Editing a minibinder against an actinomycete methylase

The starting design was a 64-residue minibinder whose two helices lay against a largely hydrophobic helical stretch of its target, 2-polyprenyl-3-methyl-5-hydroxy-6-metoxy-1,4-benzoquinol methylase from Actinomycetes. All structures and binding outcomes here were computed, not measured.

Target sequence: MPYWNTNVARHPGILRAVPAGCATALDVGCGDGLLVRKLAEAVPDVTGIDKSPEMVAQARSLSGDTFVEGDFLSADLGLYDFVCSVATIHHLDFEAALARMRDLLHPGGVVVVVGLARDASVTDWAATIAAAPVVRIVKTVRRARGPEGMPAMQPRMSYREVRTAAQRLLPGARYRRHVLRRYSLTWQKPA

Starting binder sequence: SQIEKEMKEIRKAMAKEQASVSKLIDKLAKEGGPKSKAMVKFLKLYKKEQKKILKEILEQMALE

This is the structural model for those sequences.
Amino acid sequence: MPYWNTNVARHPGILRAVPAGCATALDVGCGDGLLVRKLAEAVPDVTGIDKSPEMVAQARSLSGDTFVEGDFLSADLGLYDFVCSVATIHHLDFEAALARMRDLLHPGGVVVVVGLARDASVTDWAATIAAAPVVRIVKTVRRARGPEGMPAMQPRMSYREVRTAAQRLLPGARYRRHVLRRYSLTWQKPA
Amino acid sequence: SQIEKEMKEIRKAMAKEQASVSKLIDKLAKEGGPKSKAMVKFLKLYKKEQKKILKEILEQMALE
């Protein structure tokens, strides 16, 4: 059964970034496999990885896609045409994780990361405060139920720190701010 | 569609929120002291960020 939260709201943008003819995809921090199942509608070979045994068990119960239980930084993984991650990288060493996502890409492959950042500037705090009435109104009008995908751990990196590190690790990456303390990074590995 | 009806209702409610903030900005701008000027600057930023948030959410809903 589909559900909505601020992480699921990012799924349409991720799905649109899947390259034409994509044969293999990896979802880092796949949870119960919802995004894996959506990717599998367009990509024939989708793998999800998550360190939580409970989440992997749930994911396996909901589809026949490939699920790996393990630490993303050390797991034995293949190469992929598309790598994505939602609300996971702030649990990991950012630079190590991003570099590994890059290194797991086939030439010409695409990585999309949706992460969480720490409010550091007045603009960041203004956006966080401004979001509360919007979320309240949206939930009221939609009569929304279900979990809000809020992080258990506070992000350590500001938006600026993320952007600076990403420019170094993924030269030419597109960086975007999103609502509710989120950013996205989109990068195509040179052929 | 149901999503289009929801989006219309959200826009309407948010227009009321934005109007309330604009009225507060106007009131504080007339006062003109340094605290009022700082609050006006923050509230203008707040409005701008709130419009961005609304736009992004409505765009995501339209993809459902």

The binder's first helix covered target V134, I137, V138 and V141. Its second ran from target V122 past A130 to the strand residues H178 and V179. Binder E56 formed a salt bridge with target R10, and binder E6 and E64 paired with target R142. Each design was made from, and compared with, the parent sequence, meaning the best one so far.

With E49Q+L54V+Q60M+A62K in place, the binder was predicted to bind better. Binder Q49 added target A126 to its contacts, V54 settled against target V134, and M60 rested on target A9 and R10, where glutamine had made only glancing contact. K62 stayed off the interface. Closer nonpolar contact may have helped, though no edit was tested alone. This design became the parent sequence.

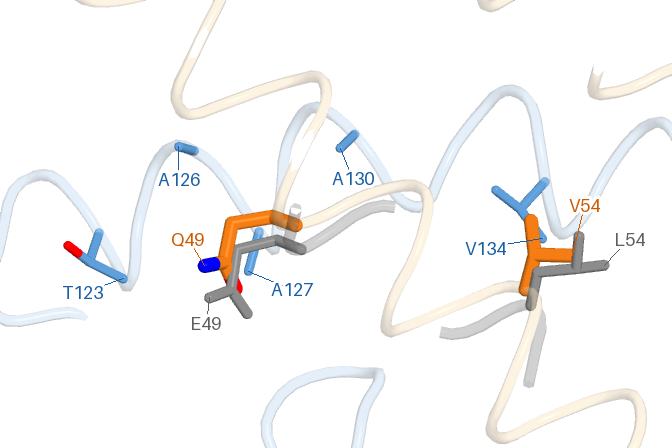
E49Q and L54V near target T123, A126, A127 and V134, with old side chains gray, new ones orange and target residues blue. Throughout, dashed lines are the polar contacts of just the one model drawn; the text counts only contacts that most of the models share.

The design carrying F42H+E56M fell far short of the parent sequence in predicted binding. Binder F42 had covered target V122 and A126, whereas the more polar histidine only grazed V122. M56 lay against target V179 and L180, but gave up the salt bridge to R10 and the hydrogen bonds to H178 and the V179 backbone. Either loss could have been costly.

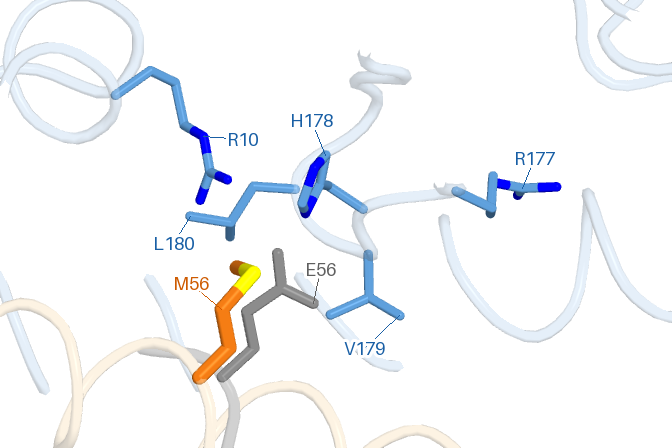
E56M beside target R10, H178, V179 and L180.

I10A+M60L appeared to lower predicted affinity. Binder I10 had rested on target V138 and V141, and alanine was too short to do more than brush the helix. L60 kept target A9 but lost R10. New contacts elsewhere apparently did not make up for the reduced nonpolar cover.

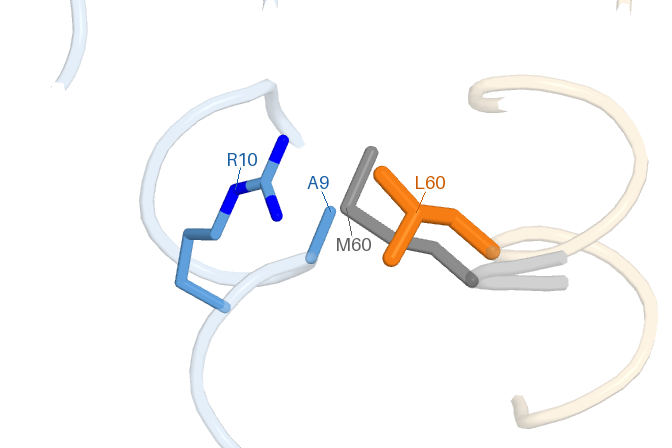
M60L beside target A9 and R10.

With E17M+E56V installed, the binder was expected to be far inferior. It could not be placed reliably on the target, so its contacts were unknown. Binder E17 had touched target I137, while E56 had bonded to target R10, H178 and V179. A valine side chain can form none of those polar bonds, which may explain the drop.

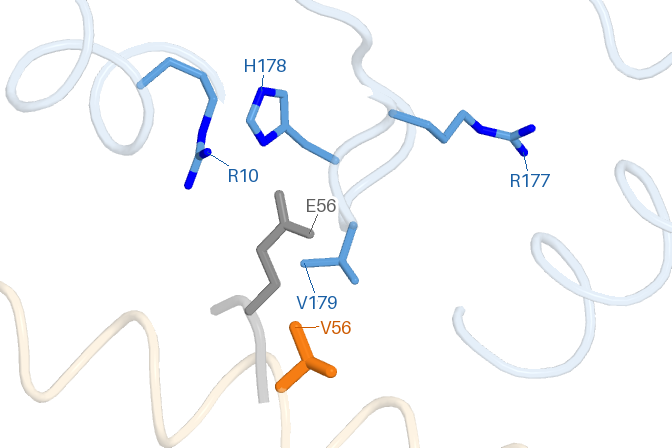
E56V with target R10, R177, H178 and V179.

For I10P+Q50E, the model expected binding to fall sharply. Again no dependable arrangement emerged. Proline could have distorted the first helix where binder I10 met target V138 and V141. Glutamate put a charge against a nonpolar patch and could not donate the hydrogen bond that binder Q50 had made to the backbone of target A130.

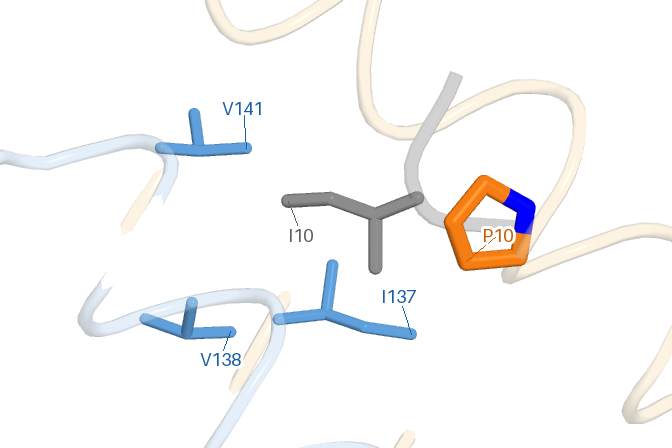
I10P with target I137, V138 and V141.

Once Q49N+Q50I+V54S+E64K was in place, modelled binding was far worse. The shorter binder N49 reached only target A127, I50 lost the hydrogen bond to target A130, and S54 drew back from target V134. K64 reversed the charge that had paired with target R142 and made no lasting contact. The losses were too widespread to assign to one edit.

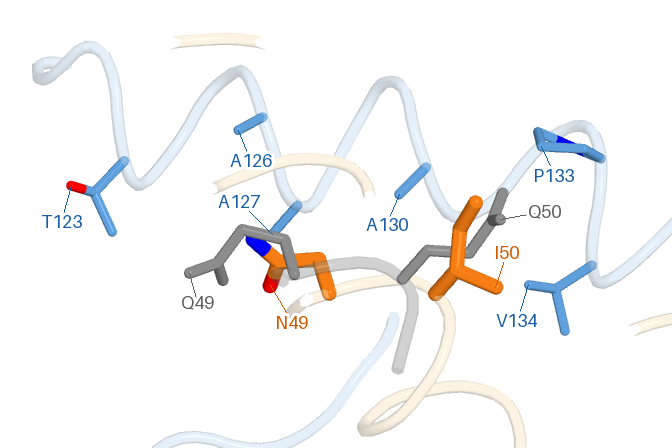
Q49N and Q50I near target T123, A126, A127, A130 and V134.

The binder with E9D+L45F+Y46H+E56P badly underperformed the parent sequence in the prediction. Its position on the target was uncertain. Binder E9 had touched target V141, L45 had covered target V122, T123 and A126, and Y46 had covered target I129 and A130. All those side chains changed shape, and proline also removed the polar group of binder E56, a plausible source of harm.

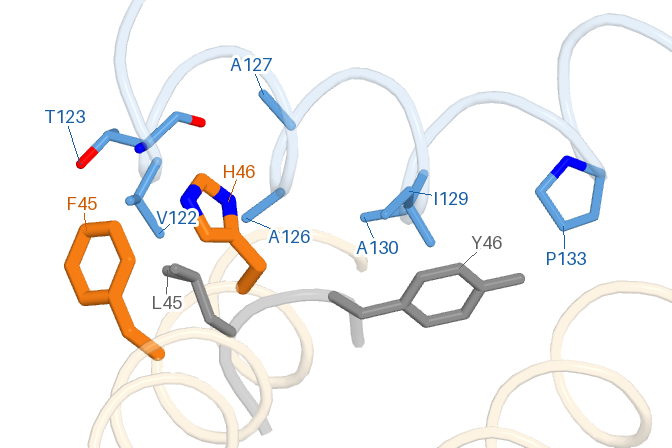
Y46H and L45F with target V122, T123, A126, I129 and A130.

F42W+L45S+Y46F+M61W seemed to leave computed affinity much lower. No trustworthy complex was obtained. Tryptophans replaced binder F42, which had lain on target V122 and A126, and M61, which had lain on target R142. Their bulk may have fitted poorly, while S45 removed a hydrophobic side chain and F46 removed a hydroxyl near target I129 and A130.

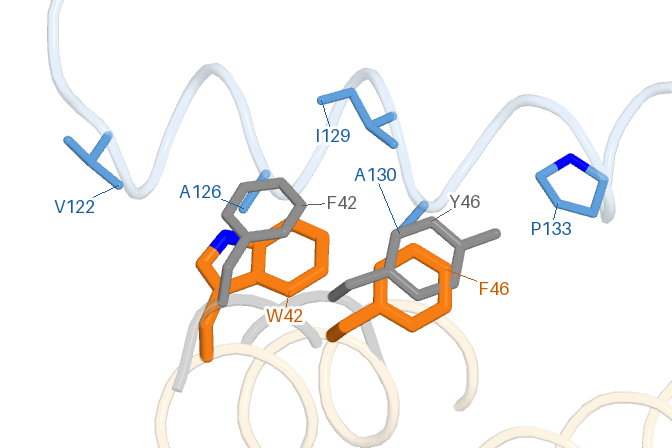
Y46F and F42W with target V122, A126, I129 and A130.

With Q49V+I53A+E56Q+E64H installed, the binder was predicted to be roughly equivalent. Binder V49 kept target A126 and A127, but A53 gave up most of isoleucine's broad contact, and H64 lost the bridge to target R142. Q56 lost the bridge to target R10 yet hydrogen-bonded to the backbone of target R177 and V179, while binder I57 gained target V134 and V179. This suggested that bonding to the strand mattered more than charge at binder position 56. The parent sequence was kept.

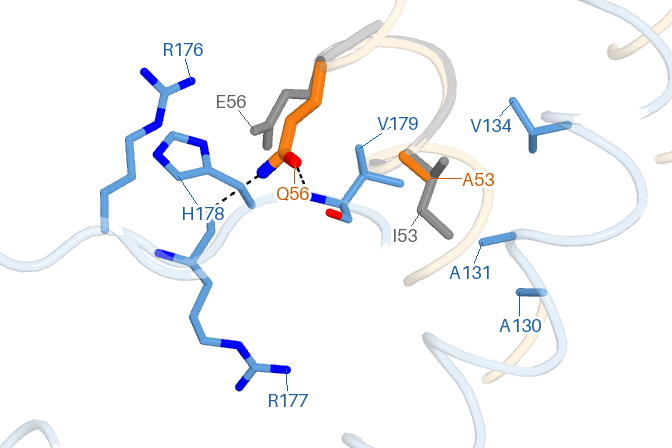
E56Q and I53A near target A130, V134, R177, H178 and V179.

For E6L+E17N, the model expected binding to hold about steady. Binder L6 kept target V141 but lost the salt bridge to R142, and N17 left target I137 for slight contact with P133. Binder E64 gained a hydrogen bond to target W4. Neither original glutamate looked essential, but the edits were not carried forward.

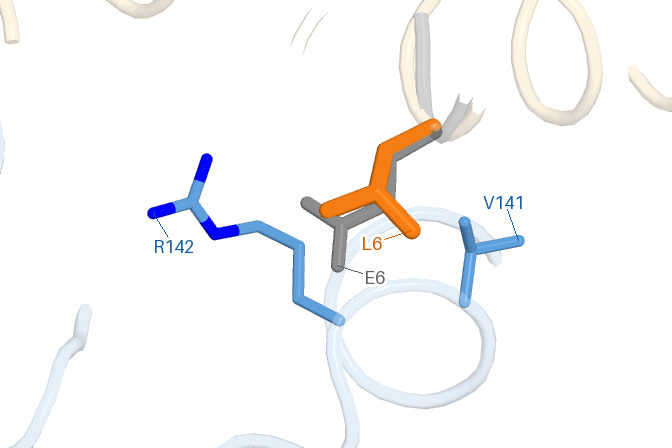
E6L beside target V141 and R142.

With Y46D+Q49S+I53V+E56M in place, the binder was predicted to bind far worse. The model could not settle on a placement. Binder positions 46, 49 and 53 all shrank along the target surface from T123 to V134, with aspartate bringing a charge toward I129 and A130. M56 again lacked a polar group for the target strand.

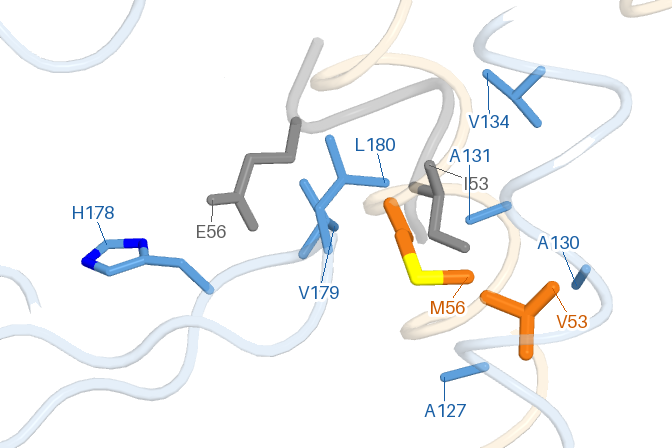
I53V and E56M laid onto the earlier design's pose, with target A130, V134, H178 and V179.

The design bearing E6N+Y46I+Q50L+I53M about matched the parent sequence in modelled binding. Binder M53 kept all of isoleucine's partners, I46 shifted to target A126 and I129, and N6 retained only target V141. L50 still touched target A130 without the hydrogen bond, and binder L45 lost its contacts. Neither that bond nor those contacts seemed indispensable in this combination. The parent sequence stayed.

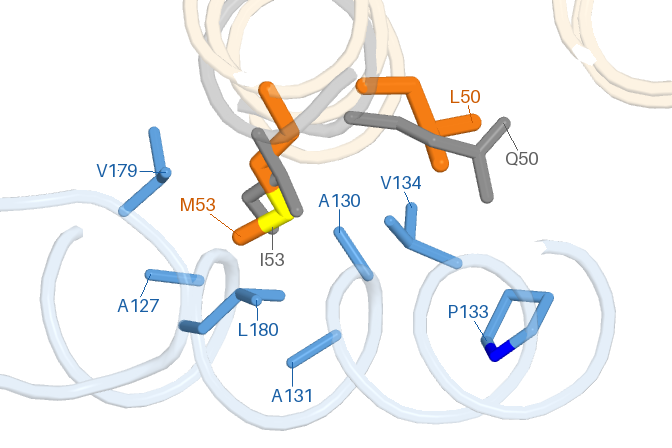
I53M and Q50L near target A127, A130, A131, V134 and V179.

Q49N+E64R appeared to leave predicted affinity far lower. The binding geometry was unresolved. Asparagine shortened the binder side chain that had reached target T123, A126 and A127, and arginine put a positive charge where binder E64 had paired with target R142. Since uncharged H64 had been tolerated, repulsion was a likelier cause than the missing bridge. However, both positive substitutions came with Q49N, so the effects could not be separated.

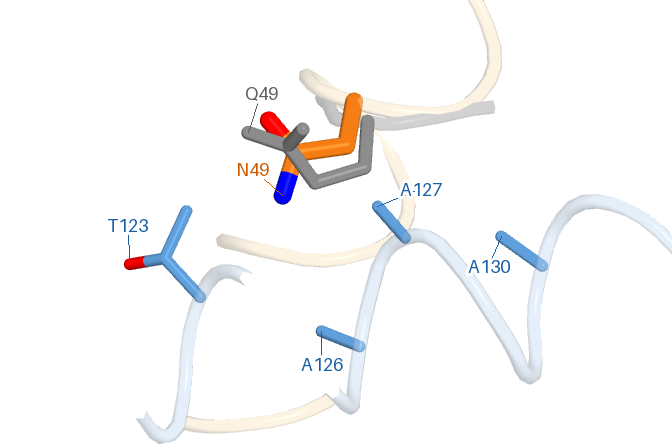
Q49N laid onto the earlier design's pose, with target T123, A126, A127 and A130.

With I3T+K51P installed, the binder was expected to be superior. Binder I3 had only skimmed target R142, and neither new residue held a target contact. Elsewhere, binder E6 gained a salt bridge to target R145, and I57 and M60 reached target W4, while L45 and Q49 lost some contacts around target T123 and A126. Proline may have bent the second helix into a different fit, but the edited residues' own contacts did not explain the gain. This became the parent sequence.

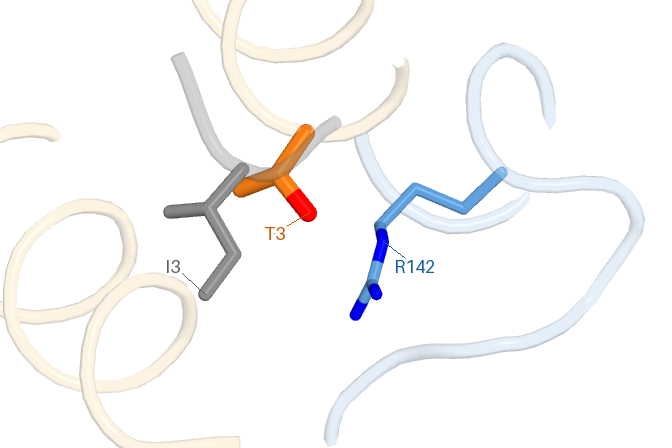
I3T near target R142.

For A13L+L24A+A29E+L63E, the model expected binding to rise. Binder L13 presented a larger hydrophobic side chain to target I137. E63 kept leucine's contact with target P12 and added a salt bridge to R16, while A24 and E29 stayed clear of the target. The two interface edits were the likeliest contributors, and all four passed into the new parent sequence.

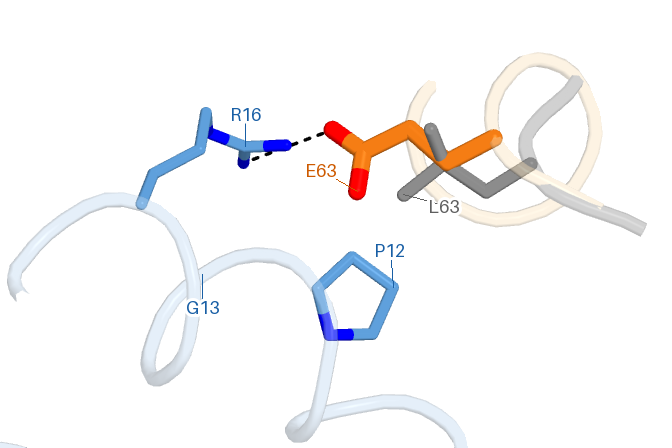
L63E beside target P12, G13 and R16.

With L28A+E31I in place, predicted binding stayed about the same. Neither binder position engaged the target before or after, consistent with the lack of effect. At target W4, binder E64 gained a hydrogen bond and M61 lost contact. The edits were not kept.

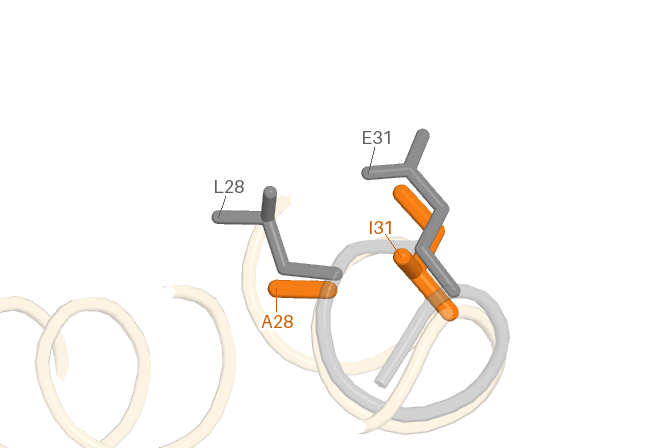
L28A and E31I, with no target residue close enough to be drawn.

The binder carrying Q50N+I53F was computed to trail the parent sequence by a wide margin. Binder N50 kept the hydrogen bond to target A130 but no longer lay against A130 or V134. F53 touched more of the target, adding A127, R177 and H178, yet binder E6, I57 and M61 lost target R145, P147 and W4, respectively. The large ring may have levered the binder out of its earlier fit.

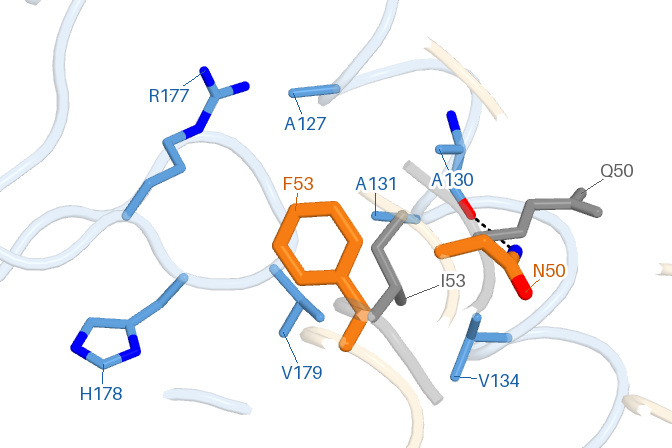
I53F and Q50N near target A127, A130, V134, R177 and H178.

Q49E+P51K+M60E+E63L seemed to leave modelled affinity lower. Binder E49 regained target T123 and A126, and K51 made no contact. However, E60 lost methionine's hold on target W4 and A9, and L63 lost the bridge to target R16. Contacts with target R145 and P147 also disappeared, suggesting that the surface around T123 was a poor trade for these sites. The parent sequence was retained.

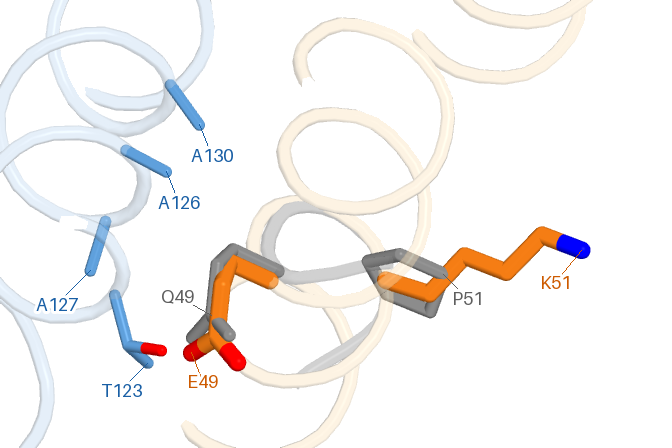
Q49E and P51K with target T123, A126, A127 and A130.

The best design overall combined E49Q+L54V+Q60M+A62K, I3T+K51P and A13L+L24A+A29E+L63E. It was predicted to bind far better than the starting design, with a confidently modelled interface.

Final binder sequence: SQTEKEMKEIRKLMAKEQASVSKAIDKLEKEGGPKSKAMVKFLKLYKKQQPKIVKEILEMMKEE

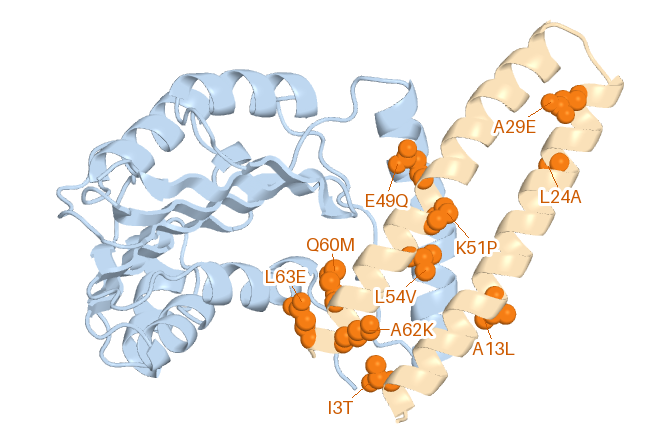
The whole final complex, with the target pale blue, the binder pale orange and side chains that differ from the start as orange spheres.

Although edits always came in groups, the predictions favored hydrophobic cover of the target helix from A126 to V141, supplied by binder I10, L13, M14, F42, Y46, I53, V54 and I57. Methionine or alanine was tolerated at binder position 53, and isoleucine at 46. Binder position 50 suited glutamine, which bonded to target A130, or leucine in one combination. At binder position 56, the predictions favored glutamate or glutamine, able to hydrogen-bond to the target strand around V179. Around this core, they favored methionine at binder position 60 against target W4 and A9, and glutamates at 6, 63 and 64 facing target R142, R145 and R16, though the bridges from 6 and 64 could be spared.

The predictions disfavored designs with a nonpolar residue at binder position 56, alanine or proline at 10, histidine or tryptophan at 42, asparagine at 49, phenylalanine at 53, or a positive charge at 64. Proline depended on its site, appearing in an improved design at binder position 51, off the interface, and in much poorer ones where it replaced a contact residue.